# Designing a minibinder for a seed-plant methyltransferase

The target is a methyltransferase from a seed plant, or possibly one domain of it. Its site combines helical surfaces with neighboring loops and short stretches of strand, and the binder is a 65-residue minibinder that faces it with two helices. Every structure and binding outcome here comes from computation, not from experiment.

Target sequence: MDAYISKEEVFTAEAGYWKMFVKSNLHRLGWKLHNVRNVMDMKAKFGGFAAALIAEDADCWVMNVVPVSGPNTLPVIYDRGLIGVAHDWCEPFDTHPRTYDLLHASGLFSIEKRRCEIAYIILEMDRILRPGGHAYIQDSLSILVEIEAIAKSVGWRTIMFDTEEGTYGSRKVLYCQKQVLHDRVIGL

Starting binder: SKELEEEKQHIKAFKKLLKKLVKRLKNTTDDEKAKRIKEQIEYVIEVLKEYGVKVIVINLEIIEL

Computed backbone of the complex, before any changes:
């Protein structure tokens, strides 16, 4: 076997991983995903998460964001017919509040925490998520525990679980849901 | 109650974020960055209002009403 994996082999491995991730979690996501229209992948890499949603016939739009702190993968994303932008997650994103139904972030916080407080990234996620919106965050356990504490402090509901993976091992996933506050106002 | 204590914690967290954002705004000279930080401040003020906490920012000072 080649000691160094080619760019094409990395692409194929990523595509396979996200296909399996989406398929394995579609029952959980599928109930909510049928009403999910606006999706952002906050660290999109080659666009594999978006491609996996398309392959499962999800009726949604995915904004693929490539952090400026990492490799520029936008050409690959564009070659796949996907949309994407570059962004510095240590700065606010240029979009209206309450725009997205679902945010996905894999490996984002491990890169950005050395550049800025992750609380600013969590605030931006809270701002751009609509009430009741979802976030799926994958990172090391130590980072996810830190994120979970911040998420709970701003009123998100959180659930931590393990993924099923092929030969490359499992990952921890932090599921978050932004809460709807109007029951406090109305007294329902 | 437990719900009331959780609400107090959320308010505390957003107030802390507001203070950090105002400090960040004070230290920002780039007009585009400042605009986006102001949008975050406006968002946090609106969240606090949903919790029944009324605040304003005047001359980079936070005033709770």
């Amino acid at each position: 076997m080649d000691a160094y994996i080619s760019k094409e082999e990395v692409f194929t491995a990523e595509a396979g991983y996200w296909k399996m991730f989406v398929k394995s979690n579609l029952h959980r996501l599928g109930w909510k995903l049928h009403n999910v229209r606006n999706v952002m992948d906050m660290k999109a890499k080659f666009g594999g998460f978006a491609a996996a949603l398309i392959a499962e016939d999800a009726d949604c739009w995915v904004m693929n964001v490539v952090p400026v702190s990492g490799p520029n993968t936008l050409p690959v994303i564009y070659d796949r017919g996907l949309i994407g932008v570059a962004h510095d997650w240590c700065e606010p994103f240029d979009t209206h509040p309450r725009t997205y139904d679902l945010l996905h972030a894999s490996g984002l916080f491990s890169i950005e925490k050395r550049r800025c407080e992750i609380a600013y990234i969590i605030l931006e996620m809270d701002r751009i998520l609509r009430p009741g919106g979802h976030a799926y965050i994958q990172d090391s356990l130590s980072i996810l525990v830190e994120i979970e504490a911040i998420a709970k402090s701003v009123g998100w509901r959180t659930i931590m679980f393990d993924t099923e993976e092929g030969t490359y091992g499992s990952r921890k996933v932090l599921y978050c849901q932004k809460q709807v506050l109007h029951d406090r106002v109305i007294g329902l | 109650s437990k719900e009331l204590e959780e609400e107090k914690q959320h308010i505390k967290a957003f107030k802390k974020l507001l203070k950090k954002l105002v400090k960040r705004l004070k230290n920002t000279t780039d007009d585009e960055k400042a605009k986006r930080i102001k949008e975050q401040i406006e968002y946090v003020i609106e969240v606090l209002k949903e919790y029944g906490v009324k605040v304003i920012v005047i001359n980079l000072e936070i005033i709770e009403l």

Each candidate is made from the working design, the best so far, and compared with it. Mutations are always in the binder.

## Helix 2 and its neighbors

Does L21→I/K33→L/R36→E weaken predicted binding? L21 rests on the target's Y120 and L123, while K33 and R36 form salt bridges with its E91 and D94. R36 also hydrogen-bonds to the backbone of target P92.

Yes, it weakens it greatly. I21 keeps the same partners, but both salt bridges and the hydrogen bond vanish, and E36 sits near target E91. Bringing negative charge to an acidic loop probably hurts, though no mutation is tested alone.

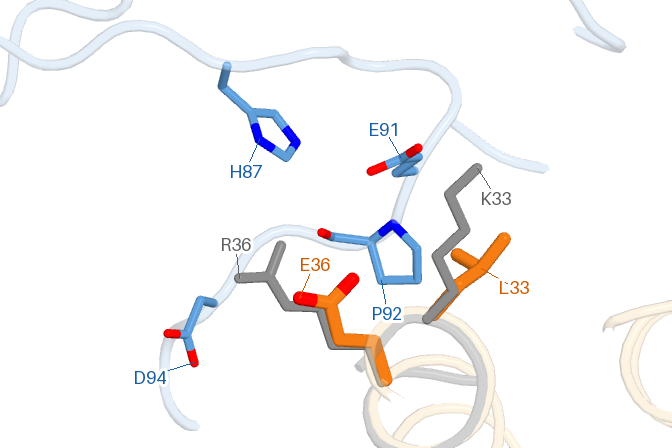
R36→E and K33→L near target E91, P92 and D94, with old side chains gray, new ones orange and target residues blue. The close-ups each come from a single predicted structure, whose polar contacts are dashed; a bond that most other predictions lack is treated as absent in the text.

Suppose someone swaps in I37→M/Y43→Q: is that an upgrade? I37 grazes target P92. Y43 lies against target L123, D126 and R127 and hydrogen-bonds to D126 and K178.

No, it is a large predicted downgrade, with no reliable bound arrangement. Glutamine probably cannot replace the ring's reach and packing, but M37 may share the blame.

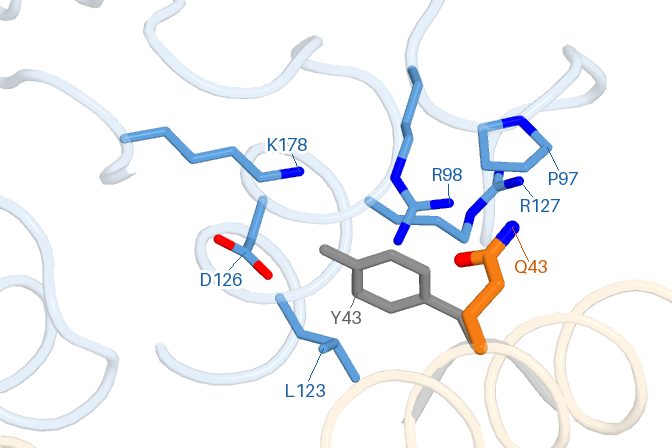
Y43→Q, overlaid on the earlier pose, near target L123, D126, R127 and K178.

What is the net effect of V44→A, which shortens a side chain resting on target L123?

A large net loss in predicted binding, and the binder can no longer be placed with confidence. Since this mutation comes alone, valine's small hydrophobic contact appears important.

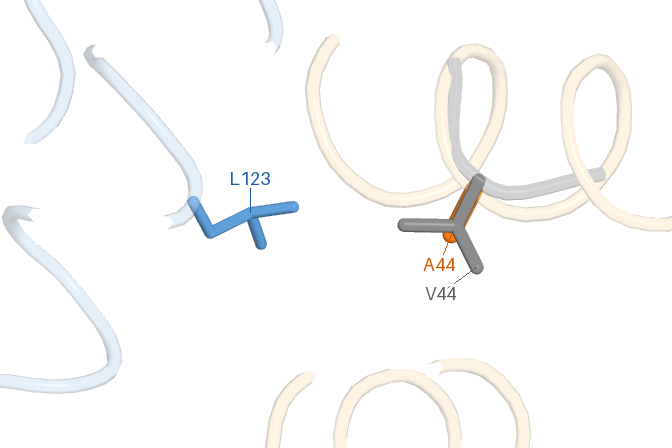
V44→A beside target L123.

## The ends of helix 1 and the target's loops

Does E7→D weaken the modelled interaction? E7 only brushes target R184.

No, the interaction tightens. D7 forms a salt bridge with R184, perhaps because the shorter side chain positions the same charge better. This becomes the working design.

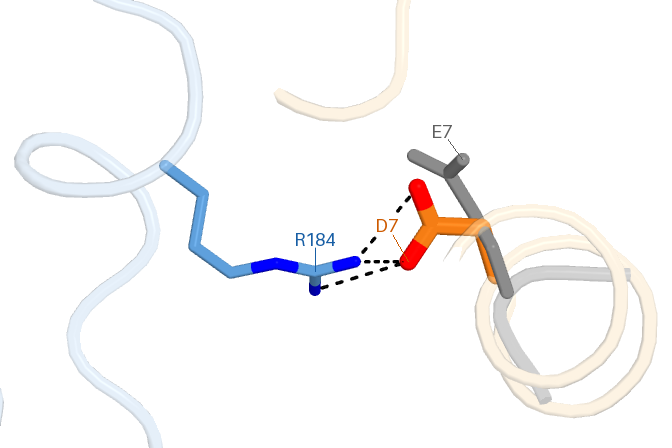
E7→D beside target R184.

Would E3→Q/R24→K/K35→R be an upgrade? E3 makes a backbone hydrogen bond with target R184, R24 bonds to the target's C90 backbone and pairs with E91, and K35 has no stable partner.

Yes, a predicted upgrade, and all three mutations carry forward. Q3 only grazes R184, K24 preserves the arginine's bonds, and R35 gains a salt bridge with target D94. That bridge may help, but other contacts shift too, including the loss of binder K33's bridge, so the credit is uncertain.

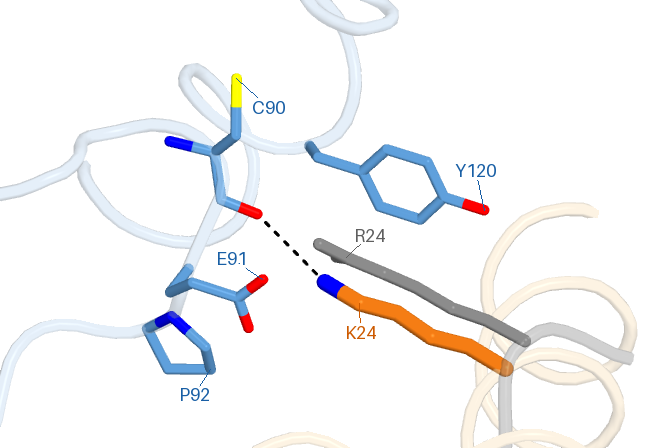
R24→K near target C90, E91, P92 and Y120.

What is the net effect of E50→L, which removes a helix 2 salt bridge with target R98?

No net effect is predicted, so E50 stays. L50 lies against target L181 and V185, plausibly trading a charge pair for hydrophobic contact of similar worth.

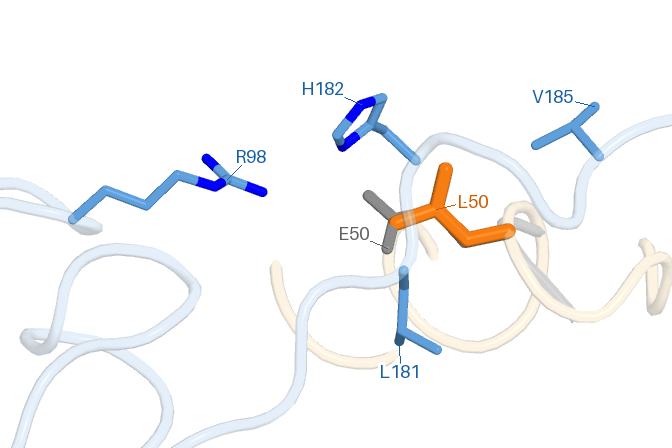
E50→L near target R98, L181 and V185.

Does reversing an earlier mutation with Q3→E weaken the interaction? Q3 makes only glancing contact with target R184.

No, predicted binding is essentially unaffected, and Q3 remains. E3 finds no lasting partner, which suggests the earlier gain owes more to position 24, position 35 or both.

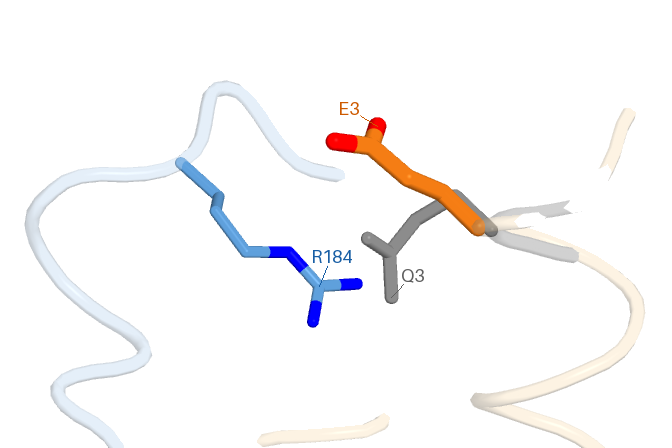
Q3→E near target R184.

## The hydrophobic face and its rim

Suppose the binder takes L4→D/F14→M/L17→A: is that an upgrade? L4 has no regular target contact, F14 rests on target V154, and L17 on target L123.

No, a steep downgrade in predicted binding. D4 remains uninvolved and M14 still meets V154, but A17 hardly reaches L123, and binder H10 loses several contacts. Thinner hydrophobic packing is a likely cause, though the mutations cannot be separated.

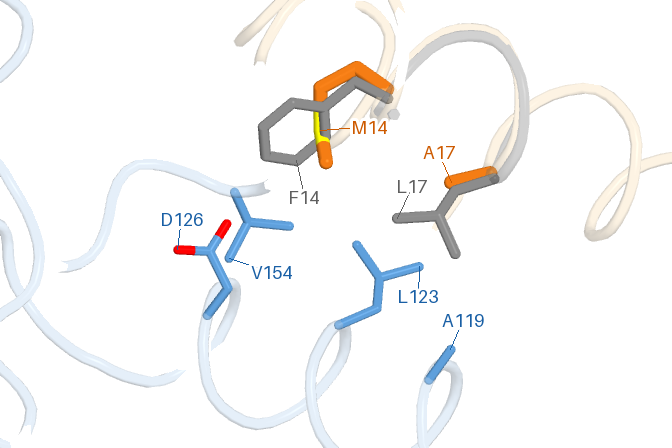
F14→M and L17→A near target A119, L123, D126 and V154.

What is the net effect of L21→A, which trims a side chain lying against target Y120 and L123?

A net gain in predicted binding, and A21 joins the working design. It scarcely touches Y120, yet binder F14 now reaches target D126, L17 reaches A119, and K20 settles against E117. Other contacts lapse, including binder R36's salt bridge. Less bulk may let helix 1 seat better.

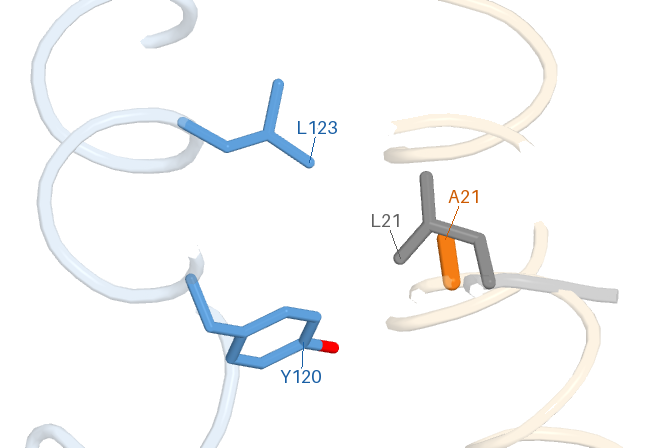
L21→A beside target Y120 and L123.

Does E50→L weaken binding in this new setting? E50 pairs with target R98 and leans on L181.

No, the computed interaction is about the same, and E50 is kept. Leucine retains only the L181 contact, so the salt bridge seems dispensable.

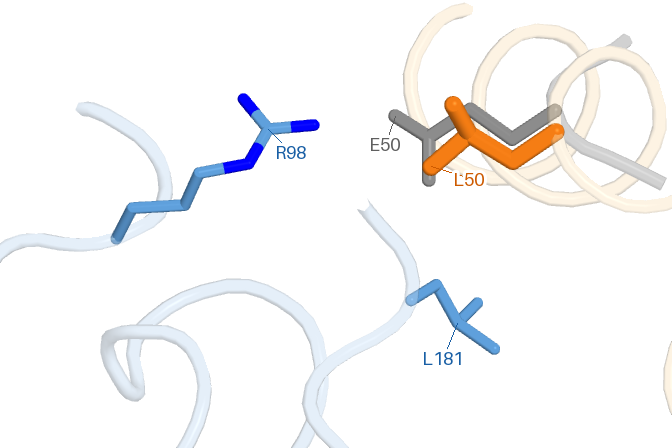
E50→L near target R98 and L181.

Would F14→A/E32→T be an upgrade? F14 covers target D126 and V154, while E32 sits close to the similarly charged target D94.

No, a major predicted downgrade, leaving no trustworthy pose. Removing a repulsion ought to help, so the lost ring is the likelier culprit, although it is not isolated.

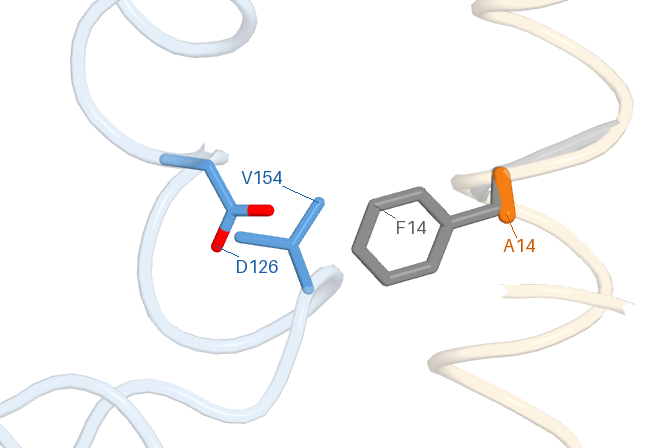
F14→A, overlaid on the earlier pose, near target D126 and V154.

What is the net effect of L17→E/R36→H/Y43→F? L17 touches target A119 and L123, R36 lies along target P92 and D94, and Y43 hydrogen-bonds to target D126 and K178.

A severe net loss is predicted, and the binder's placement becomes uncertain. Each mutation could contribute: glutamate brings charge to a hydrophobic patch, histidine has less reach than arginine, and phenylalanine lacks the hydrogen-bonding hydroxyl.

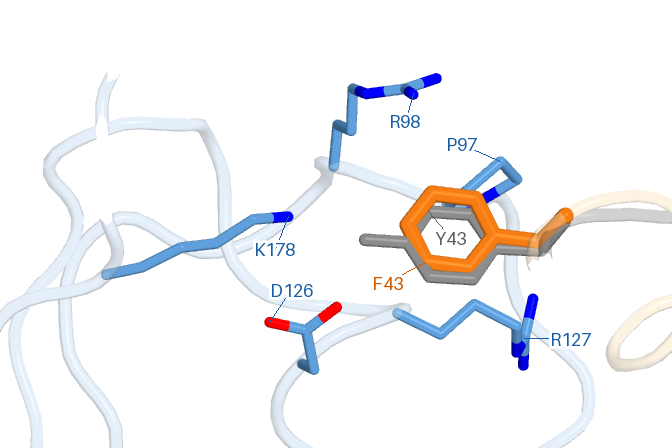
Y43→F, overlaid on the earlier pose, near target D126, R127 and K178.

Does F14→Y/K20→M weaken the interaction? F14 rests on target D126 and V154, and K20 forms a salt bridge with target E117.

No, the predicted interaction tightens, and both mutations are kept. Y14 preserves the ring's packing and adds a hydrogen bond to D126. M20 gives up the salt bridge but spreads over target E117, A119 and Y120. Either or both could explain the gain.

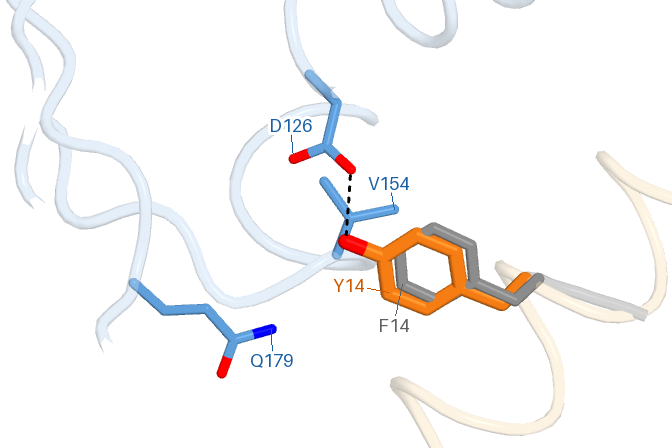
F14→Y near target D126 and V154.

## Around the target's S153 and L181

Suppose someone swaps in E50→D, shortening a side chain that now just leans on target L181. Is that an upgrade?

No, more of a wash in predicted binding, so E50 stays. D50 only skims target L181 and R184, suggesting that this packing contributes little.

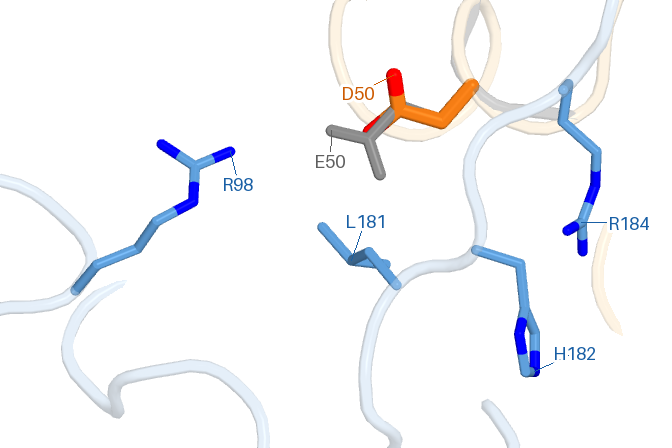
E50→D near target L181 and R184.

What is the net effect of Q9→M, where the glutamine brushes target S153?

No net effect is predicted, and Q9 remains. M9 makes fuller contact with S153, but a small polar serine probably offers methionine little reward.

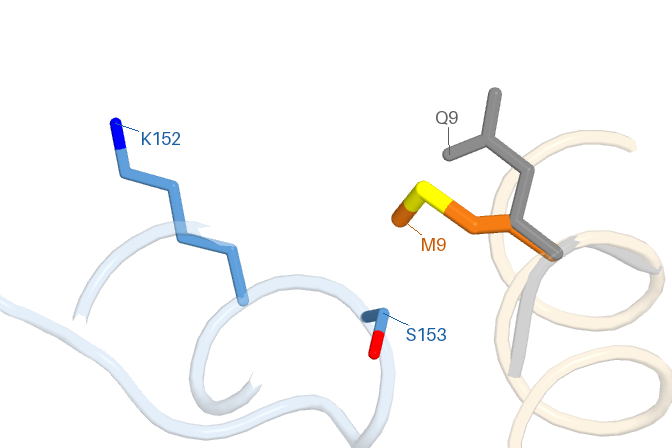
Q9→M near target K152 and S153.

Does E50→L weaken the current working design, in which E50 rests on target L181?

No, modelled binding is again essentially unchanged, and the mutation is dropped. L50 meets target L181 and D183 and forms a backbone hydrogen bond with R184. These contacts bring no evident benefit.

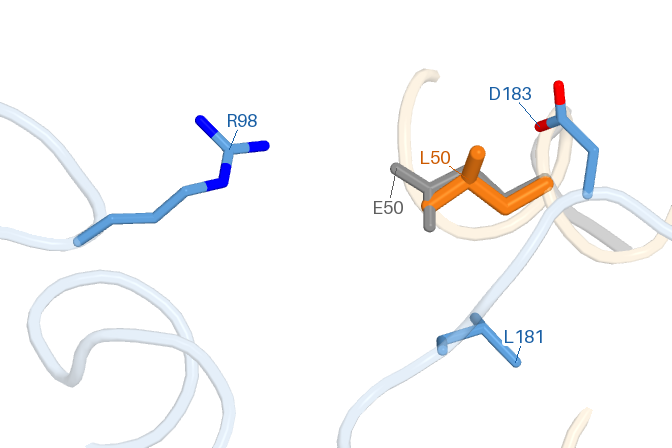
E50→L near target R98, L181 and D183.

Would E50→Y, putting a ring at that same contact with target L181, be an upgrade?

No, another predicted wash, so E50 stays. Y50 spans target L181, H182 and D183 and makes the same backbone bond with R184. This stretch near the target's chain end may be flexible enough to accommodate many side chains without rewarding any.

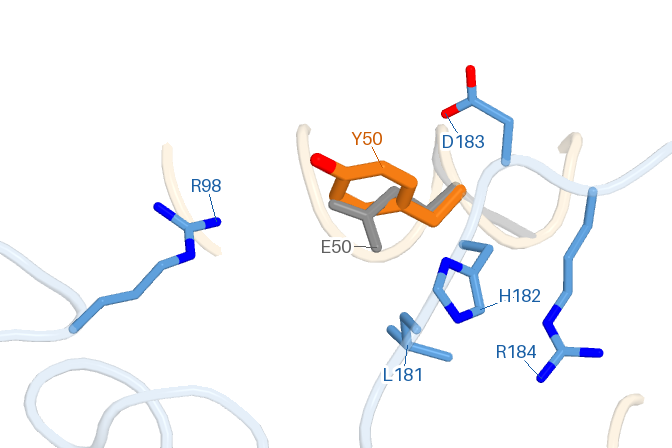
E50→Y near target L181, H182, D183 and R184.

What is the net effect of H10→D/A13→D? H10 lies against target V154 and G155, and A13 against target S153.

A large net loss in predicted binding, so neither is kept. D13 still meets S153, but D10 only skims target K152 through G155, and binder Y51 loses its hydrogen bond to target Q179. The acids probably suit this largely uncharged surface poorly and may repel each other.

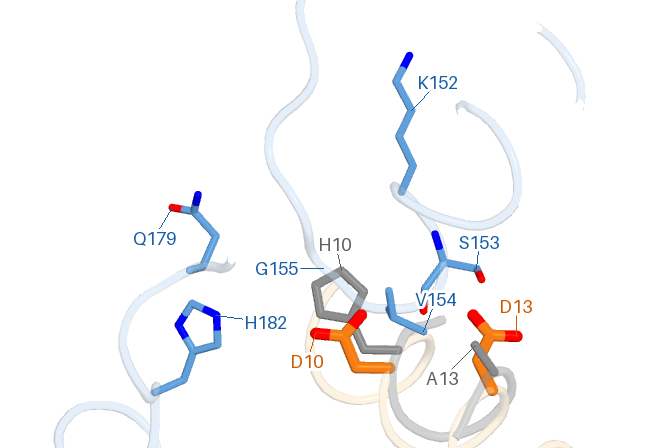
H10→D and A13→D near target K152, S153, V154 and G155.

## The whole interface

The best design carries E3→Q/E7→D/F14→Y/K20→M/L21→A/R24→K/K35→R. Its interface is modelled confidently, and its predicted binding is far better than the starting binder's.

Final binder: SKQLEEDKQHIKAYKKLLKMAVKKLKNTTDDEKARRIKEQIEYVIEVLKEYGVKVIVINLEIIEL

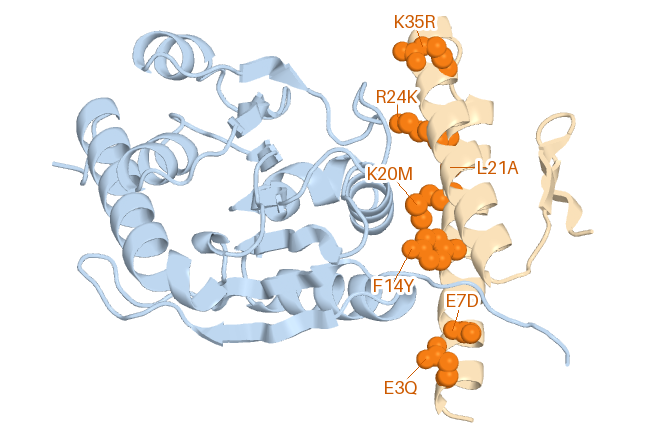
The final complex, with the target pale blue, the binder pale orange and side chains that differ from the start as orange spheres.

The predictions favor a hydrophobic center, with binder L17 and V44 on target L123, M20 across A119 and Y120, and a small alanine at 21. Beside it, they favor binder tyrosines at 14 and 43, which combine ring packing with hydrogen bonds to target D126. Binder H10 and A13 fit the surface around target S153 and V154.

At the edges, they favor complementary charge: binder K24, R35 and R36 along the target's acidic E91–D94 loop, and binder D7 opposite target R184. Binder positions 3, 9 and 50 tolerate the substitutions tried without gaining from them.

The predictions argue against shrinking V44 and, less directly, against trimming positions 14 and 17, replacing Y43, or placing acids at 10, 13, 17 or 36. Much of this advice, for and against, rests on mutations made together, so it is firmest for D7, A21 and V44.